One glutamate stands out on a helix of this acylphosphatase from Bacteroidota: in the starting complex, it is hydrogen-bonded to both the CDR2 and CDR3 loops of a nanobody. The enzyme is our target, and the nanobody is the binder whose variants we compare. All the structures and effects described here are computed predictions, plausible but untested by experiment.

The target sequence: MPIAFEITIKGKVQGVFYRASTRDKATELGISGWCMNLDNGDVLIHAEGERVDLNALLLWCKVGPPKAKVDQVLHRETELKNYSGFRIRRA

The starting nanobody: EVQLVESGGRLVRTGGSLRLSCAASGFISSLKTMGWFRQAPGKEREVVAAISVRSGLPWHADFVKGRFTISRDNAKNTVYLQMNSLKPEDTAVYYCAAGEAGFSESRMKYWGQGTQVTVSS

The predicted pose of the binder on its target:
Amino acid sequence: MPIAFEITIKGKVQGVFYRASTRDKATELGISGWCMNLDNGDVLIHAEGERVDLNALLLWCKVGPPKAKVDQVLHRETELKNYSGFRIRRA
Amino acid sequence: EVQLVESGGRLVRTGGSLRLSCAASGFISSLKTMGWFRQAPGKEREVVAAISVRSGLPWHADFVKGRFTISRDNAKNTVYLQMNSLKPEDTAVYYCAAGEAGFSESRMKYWGQGTQVTVSS
């Protein structure tokens, strides 16, 4: 049964290819949803998939791409929206 | 079609080590993930570890973290499971699986026949 996480990434995470890397990792894990930059400097992710795959994405989020400096990864279970594919969303 | 052949399962003592191998053959260009699952008698099959073919991103279940390590030989299309500090609770049939995305059981399209691992006291 797929579930949904809302994930918030805090740190030096914008302008470092975080969103593009997140899309690539989500695609490898069969995760649907989106990610976007927030005005406060965070990256916000809505991710839908199996719990194993979402947990694998969370582990990757704590590291991020090479130039990122990830300070905190927060997540909560949220409403499933049944997105198709994973996309970068504009603010 | 894709064929997965496991090897390396055997009887070992508690605290021992064992390496499982899984060779993939056939039409493997669409495979993006490979992993190890296990099923003990009377239990549901569970994911042990999995790896992304392209990126090499590994994942390990909490119950084997620090003891088991998944790795992959890209040249041979082979994944390994190094199992250290084995416990009787690790006794199970171990299955190799492969799929097009994700690490969960529901994402796996191809399965090997399994290899028995038995850990004695």

Residues are numbered sequentially along each chain, with no antibody numbering scheme. The glutamate is target Glu28, and it bonds with binder Ser52 and Ser55 in CDR2 and, backbone to backbone, with Gly102 in CDR3. Next along that loop, binder Phe103 and Ser104 hydrogen-bond to target Asp53. Binder Trp59 in CDR2 rests on target Val52 and Ala56, and Val47 of the nanobody framework also leans on that valine. Each variant is a single mutation of the template, meaning the best design so far.

The model suggests that mutating phenylalanine 103 to valine, in the binder's CDR3, leaves affinity lower than before. The phenylalanine ring lies against target Leu29 and Ala56 while its backbone bonds to Asp53. Valine is also hydrophobic but may be too short to cover that surface. The variant has no reliable modelled pose, so this remains an inference, and Phe103 stays.

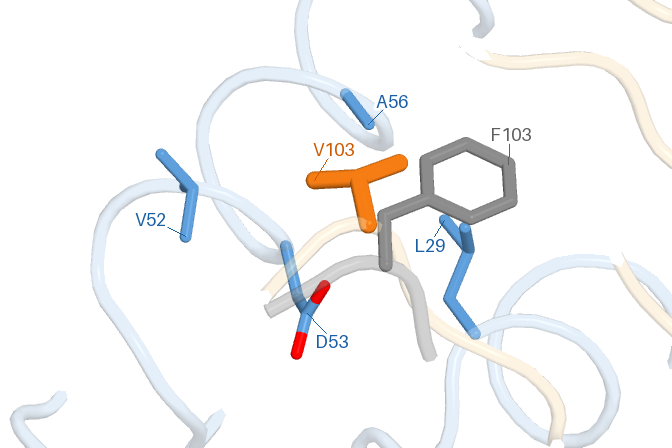
Phenylalanine 103 to valine, with the old side chain in gray, the new one in orange, and target Leu29, Val52, Asp53 and Ala56 in blue. These views use one predicted model apiece and draw its polar contacts as dashes; the description keeps to bonds found in a majority of the models.

When leucine 57 to phenylalanine is introduced into the template's CDR2, predicted binding is greatly improved. Leucine only grazes target Lys25 and Glu28, whereas phenylalanine settles against Lys25, Ala56, Leu59 and Trp60. Binder Ser52 also comes to rest against target Glu28. A broad, flat ring plausibly suits this patch, which combines hydrophobic side chains with the hydrocarbon stem of a lysine. This variant becomes the template.

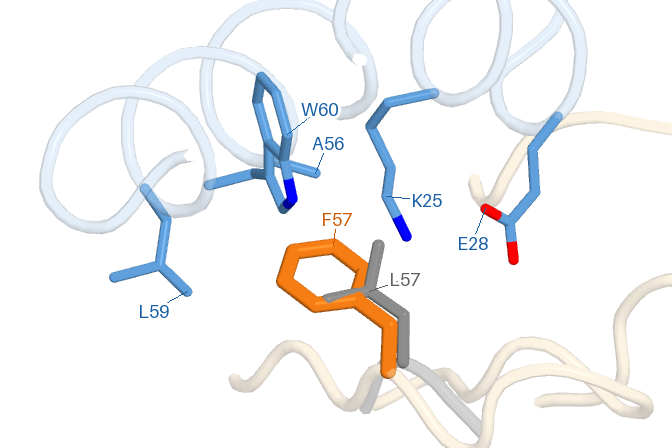
Leucine 57 to phenylalanine, with target Lys25, Glu28, Ala56, Leu59 and Trp60.

For the arginine 107 to serine variant, in CDR3, the computed affinity declines. In this template the arginine lies against target Gly30, a loop residue, and hydrogen-bonds to its backbone. Serine makes no lasting contact with the target, presumably because it cannot span the same distance. The template keeps Arg107.

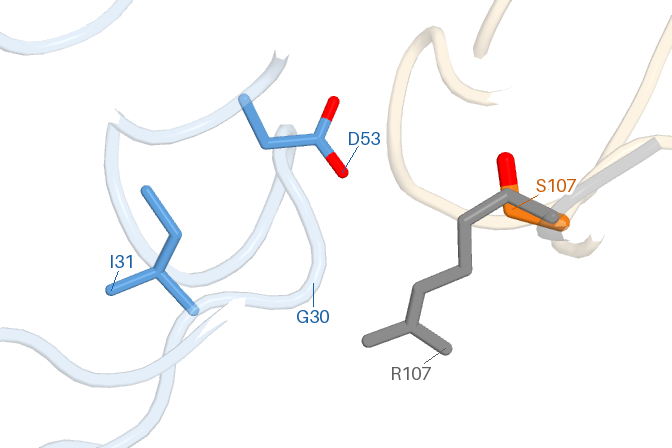
Arginine 107 to serine, with target Gly30, Ile31 and Asp53.

Proline 58 to alanine versus the template: the predicted advantage in binding goes to the variant. Either residue at this CDR2 position merely brushes target Leu59, so the contacts do not explain the gain. Removing proline's backbone constraint might let the neighbouring Phe57 sit more comfortably, but that is conjecture. Ala58 is carried forward alongside Phe57.

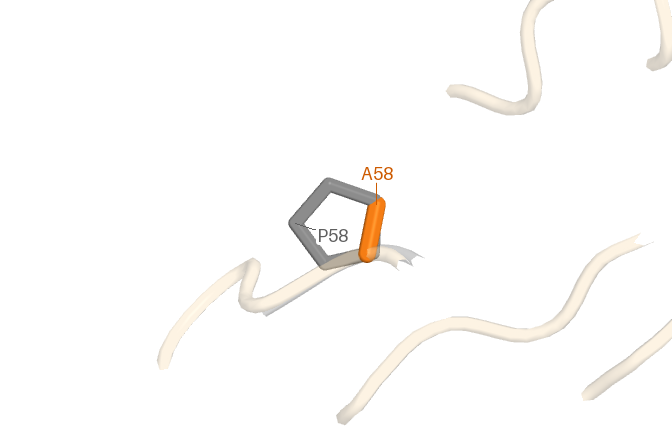
Proline 58 to alanine, with no target residue near enough to be drawn.

Serine 52 to threonine, in CDR2, appears inconsequential for modelled binding. Serine both touches target Glu28 and hydrogen-bonds to it; threonine keeps the touch and loses the bond. Meanwhile, binder Ser55 picks up a hydrogen bond to target Lys25, which could offset the loss. The template is unchanged.

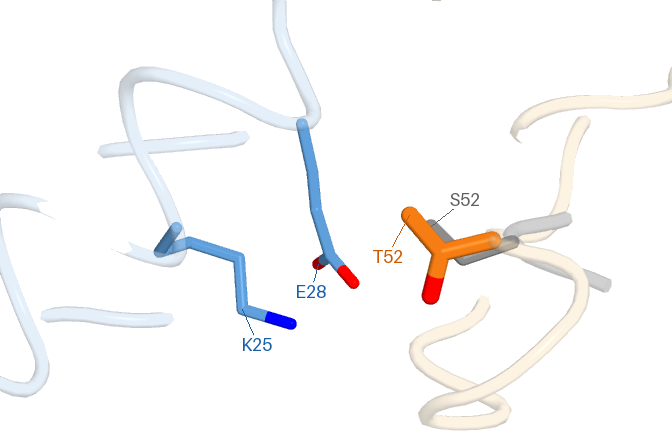
Serine 52 to threonine, with target Lys25 and Glu28.

Try alanine 101 to glycine in CDR3, and binding drops, according to the model. Alanine skims target Thr27, Glu28, Leu29 and Gly30, and glycine skims the same stretch except for Thr27. So faint a difference explains little. Glycine's flexibility may loosen the loop just ahead of binder Gly102 and Phe103, whose backbones bond to the target. Ala101 is retained.

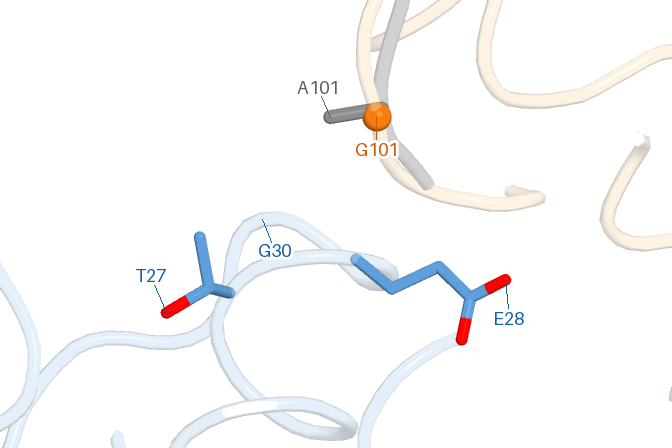
Alanine 101 to glycine, with target Thr27, Glu28 and Gly30.

The model suggests that serine 104 to arginine, also in CDR3, leaves affinity far lower than before. Serine sits against target Glu50 and holds Asp53 through both its backbone and its hydroxyl. A positive charge might seem a natural match for those acidic residues, yet the variant cannot be placed on the target with confidence. Arginine is probably too bulky for the spot, and Ser104 stays.

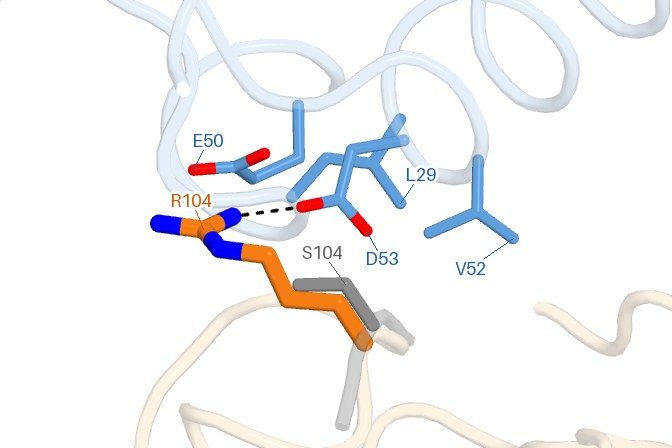
Serine 104 to arginine, with target Leu29, Glu50, Val52 and Asp53.

When phenylalanine 57 to arginine is introduced into the template, predicted binding is severely weakened. The ring's contacts with target Lys25, Ala56, Leu59 and Trp60 give way to a pose too uncertain to read. A likely reason is that arginine brings a charge to a largely nonpolar patch, next to an already positive lysine. The template keeps Phe57.

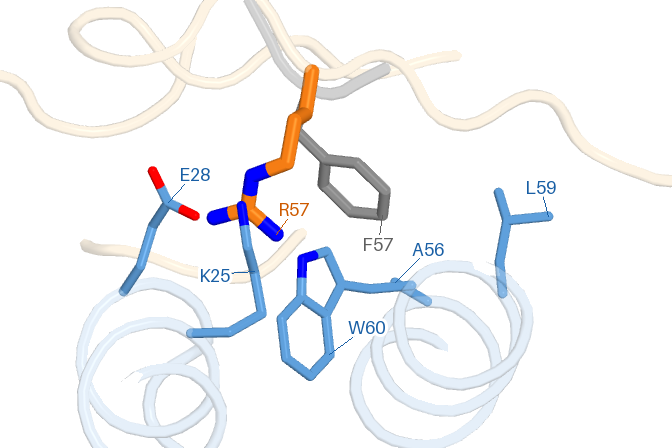
Phenylalanine 57 to arginine, laid onto the template's pose, with target Lys25, Glu28, Ala56, Leu59 and Trp60.

For the serine 104 to methionine variant, the expected affinity declines steeply. Methionine has no hydroxyl to replace serine's bond to target Asp53, and it needs much more room beside Glu50. No trustworthy pose emerges here either. Since a neutral long side chain fares as poorly as a charged one, size or the missing hydroxyl seems more important than charge. The mutation is dropped.

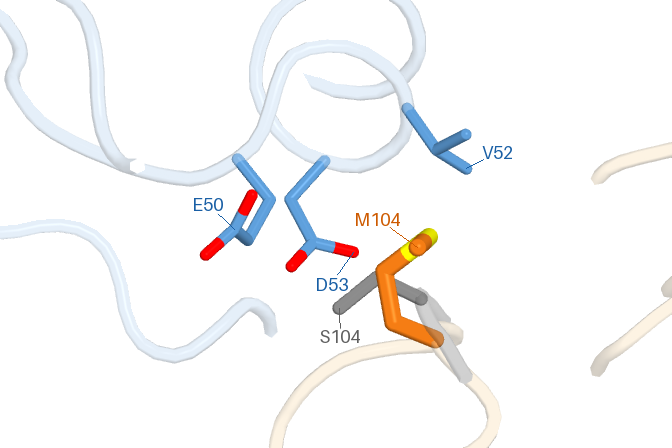
Serine 104 to methionine, with target Glu50, Val52 and Asp53.

Set serine 55 to aspartate against the template, and computed binding favors the variant. This CDR2 position trades its hydrogen bond with target Glu28 for a salt bridge with target Lys25, although the new negative charge also sits close to Glu28. Binder Arg54 now does the mirror image, forming a salt bridge with Glu28 while lying near Lys25.

The result is a positive and negative pair on the binder facing a similar pair on the target, and the attractions seem to outweigh the repulsions. Elsewhere, binder Ser104 gains contact with target Val52, and binder Ser52 no longer presses on Glu28 but keeps its hydrogen bond. Asp55 joins Phe57 and Ala58 in the template.

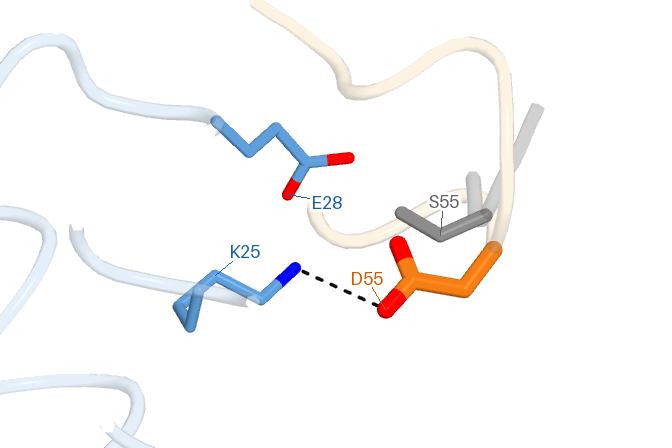
Serine 55 to aspartate, with target Lys25 and Glu28.

Phenylalanine 103 to asparagine appears highly detrimental to predicted binding. The backbone bond to target Asp53 survives, but the small polar side chain no longer covers Leu29 and Ala56. The change spreads: binder Phe57 lifts away from target Lys25 and Ala56, and binder Ser104 from target Val52. Binder Arg107 regains its hold on target Gly30, which the current template lacks, but evidently this does not compensate. Together with the valine variant, this suggests that position 103 needs a side chain both large and nonpolar. Phe103 stays.

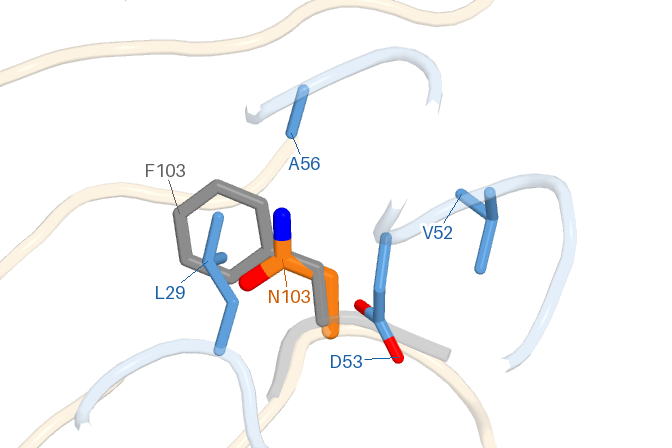
Phenylalanine 103 to asparagine, with target Leu29, Val52, Asp53 and Ala56.

Try threonine 33 to lysine in CDR1, and modelled binding drops sharply. Threonine hardly reaches target Glu28, while lysine lies along it and forms a salt bridge, and binder Arg107 again engages target Gly30. However, binder Ser52 loses its hydrogen bond to Glu28, Phe57 loses target Lys25, and Ser104 loses target Val52. The lysine may be crowding a glutamate that already has partners, so that its salt bridge costs more than it earns. Thr33 is kept.

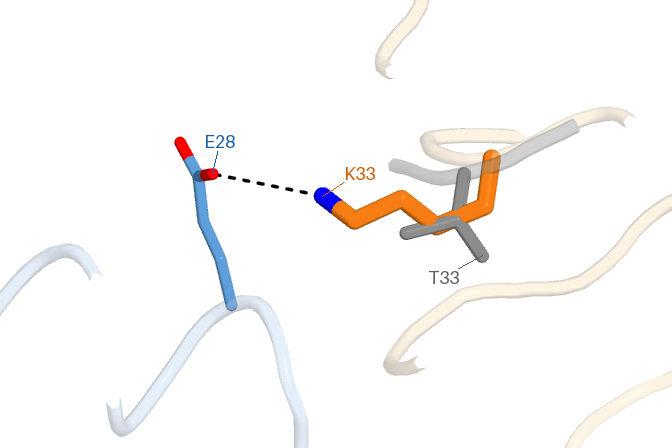
Threonine 33 to lysine, with target Glu28.

The model suggests that phenylalanine 57 to valine leaves affinity much lower than before. Valine makes only glancing contact with target Lys25 and none with Ala56, Leu59 or Trp60. Binder Ser104 also slips off target Val52, while binder Arg107 picks up target Gly30. Being hydrophobic is apparently not enough if the side chain cannot reach the patch. The template stands.

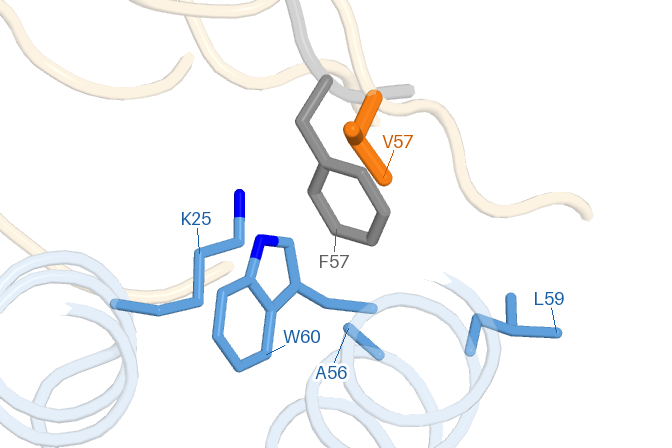
Phenylalanine 57 to valine, with target Lys25, Ala56, Leu59 and Trp60.

When serine 52 to threonine is introduced into the template, now carrying Asp55, predicted binding is left essentially unchanged. The hydrogen bond to target Glu28 is replaced by simple packing, and binder Ser104 loses its contact with target Val52. A tie in both backgrounds suggests that this bond is dispensable when a similar small residue fills the space. Ser52 remains.

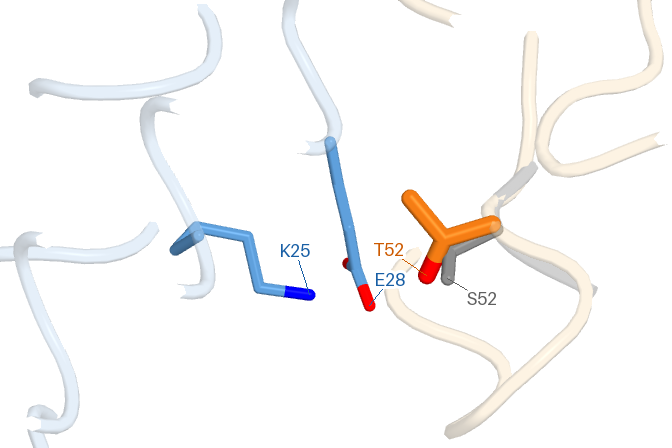
Serine 52 to threonine, shown beside target Lys25 and Glu28.

For the serine 104 to arginine variant of this newer template, the computed affinity again declines steeply. This time there is a pose to inspect. Arginine keeps the contact with target Glu50 and the backbone bond to Asp53, swaps the hydroxyl's bond for a salt bridge with Asp53, and loses Val52. Even with that salt bridge, it seems a poor substitute for serine's compact fit, and it is not carried forward.

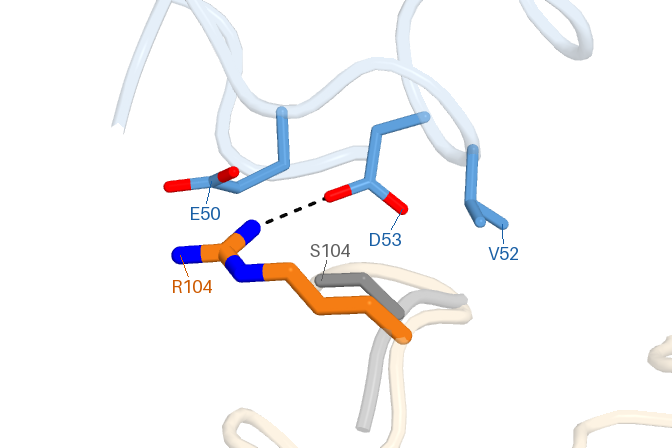
Serine 104 to arginine, with target Glu50, Val52 and Asp53.

Phenylalanine 57 to leucine versus the template: a large advantage to the template in predicted binding. Back in its original position, leucine now reaches target Lys25, Ala56 and Trp60 but misses Leu59. Binder Val47 and Ser104 both lose target Val52, although binder Trp59 gains target Asn55 and binder Arg107 gains target Gly30. The nanobody may be shifting to bring the smaller side chain onto the patch, at a cost elsewhere. Phe57 is retained.

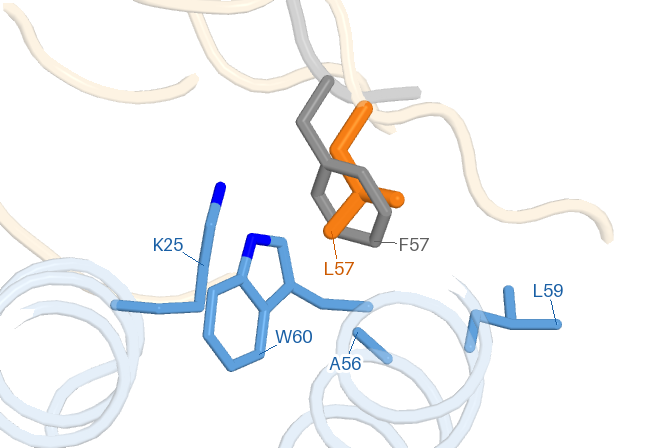
Phenylalanine 57 to leucine, with target Lys25, Ala56, Leu59 and Trp60.

Phenylalanine 57 to methionine appears detrimental to modelled binding, though less so than leucine or valine. Methionine holds on to target Lys25 and Trp60 but gives up Ala56 and Leu59, and binder Ser104 loses target Val52. Its long, flexible chain may reach the patch with less disturbance to the rest of the interface, while still lacking the breadth of a ring. The template keeps its phenylalanine.

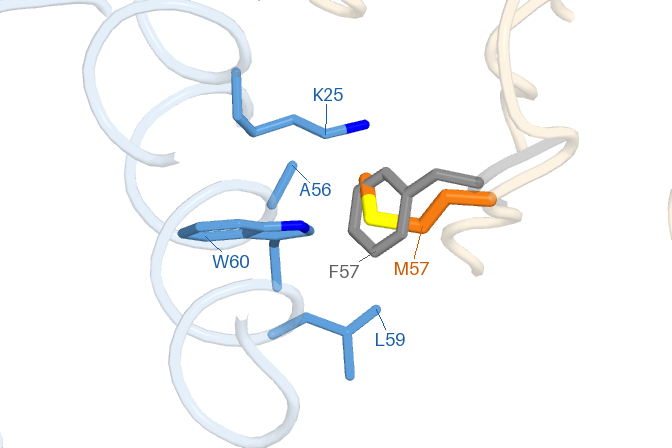
Phenylalanine 57 to methionine, with target Lys25, Ala56, Leu59 and Trp60.

The best design overall combines serine 55 to aspartate, leucine 57 to phenylalanine and proline 58 to alanine, all in CDR2. Its interface is modelled with confidence, and it is predicted to bind far better than the starting nanobody.

Its sequence: EVQLVESGGRLVRTGGSLRLSCAASGFISSLKTMGWFRQAPGKEREVVAAISVRDGFAWHADFVKGRFTISRDNAKNTVYLQMNSLKPEDTAVYYCAAGEAGFSESRMKYWGQGTQVTVSS

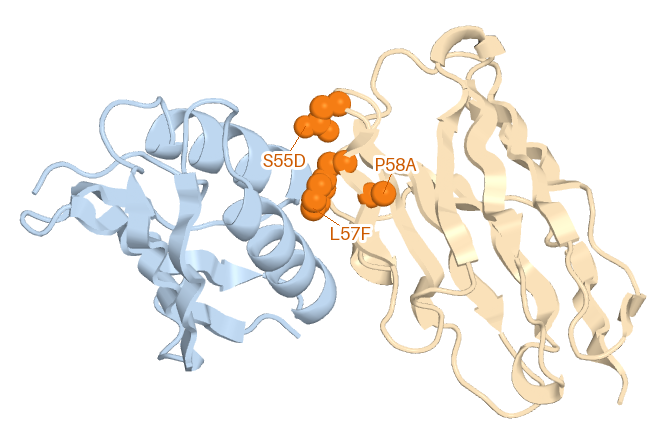
The whole final complex, with the target in pale blue, the binder in pale orange, and the side chains that differ from the start as orange spheres.

For this target, the predictions favor a binder with two aromatic anchors: Phe57 on target Lys25, Ala56, Leu59 and Trp60, and Phe103 on target Leu29 and Ala56. Binder Val47 and Trp59 add packing on target Val52, though neither is varied here. On the polar side, they favor a compact serine at binder position 104 for target Asp53, and binder Arg54 and Asp55 opposite target Glu28 and Lys25. Among the binder's supporting positions, 52 accepts serine or threonine, 58 prefers alanine to proline, 101 prefers alanine to glycine, and 107 prefers arginine to serine.

The predictions argue against replacing either ring with an aliphatic, polar or charged side chain. They also argue against long side chains at binder position 104 and lysine at 33, even where these offer a new salt bridge.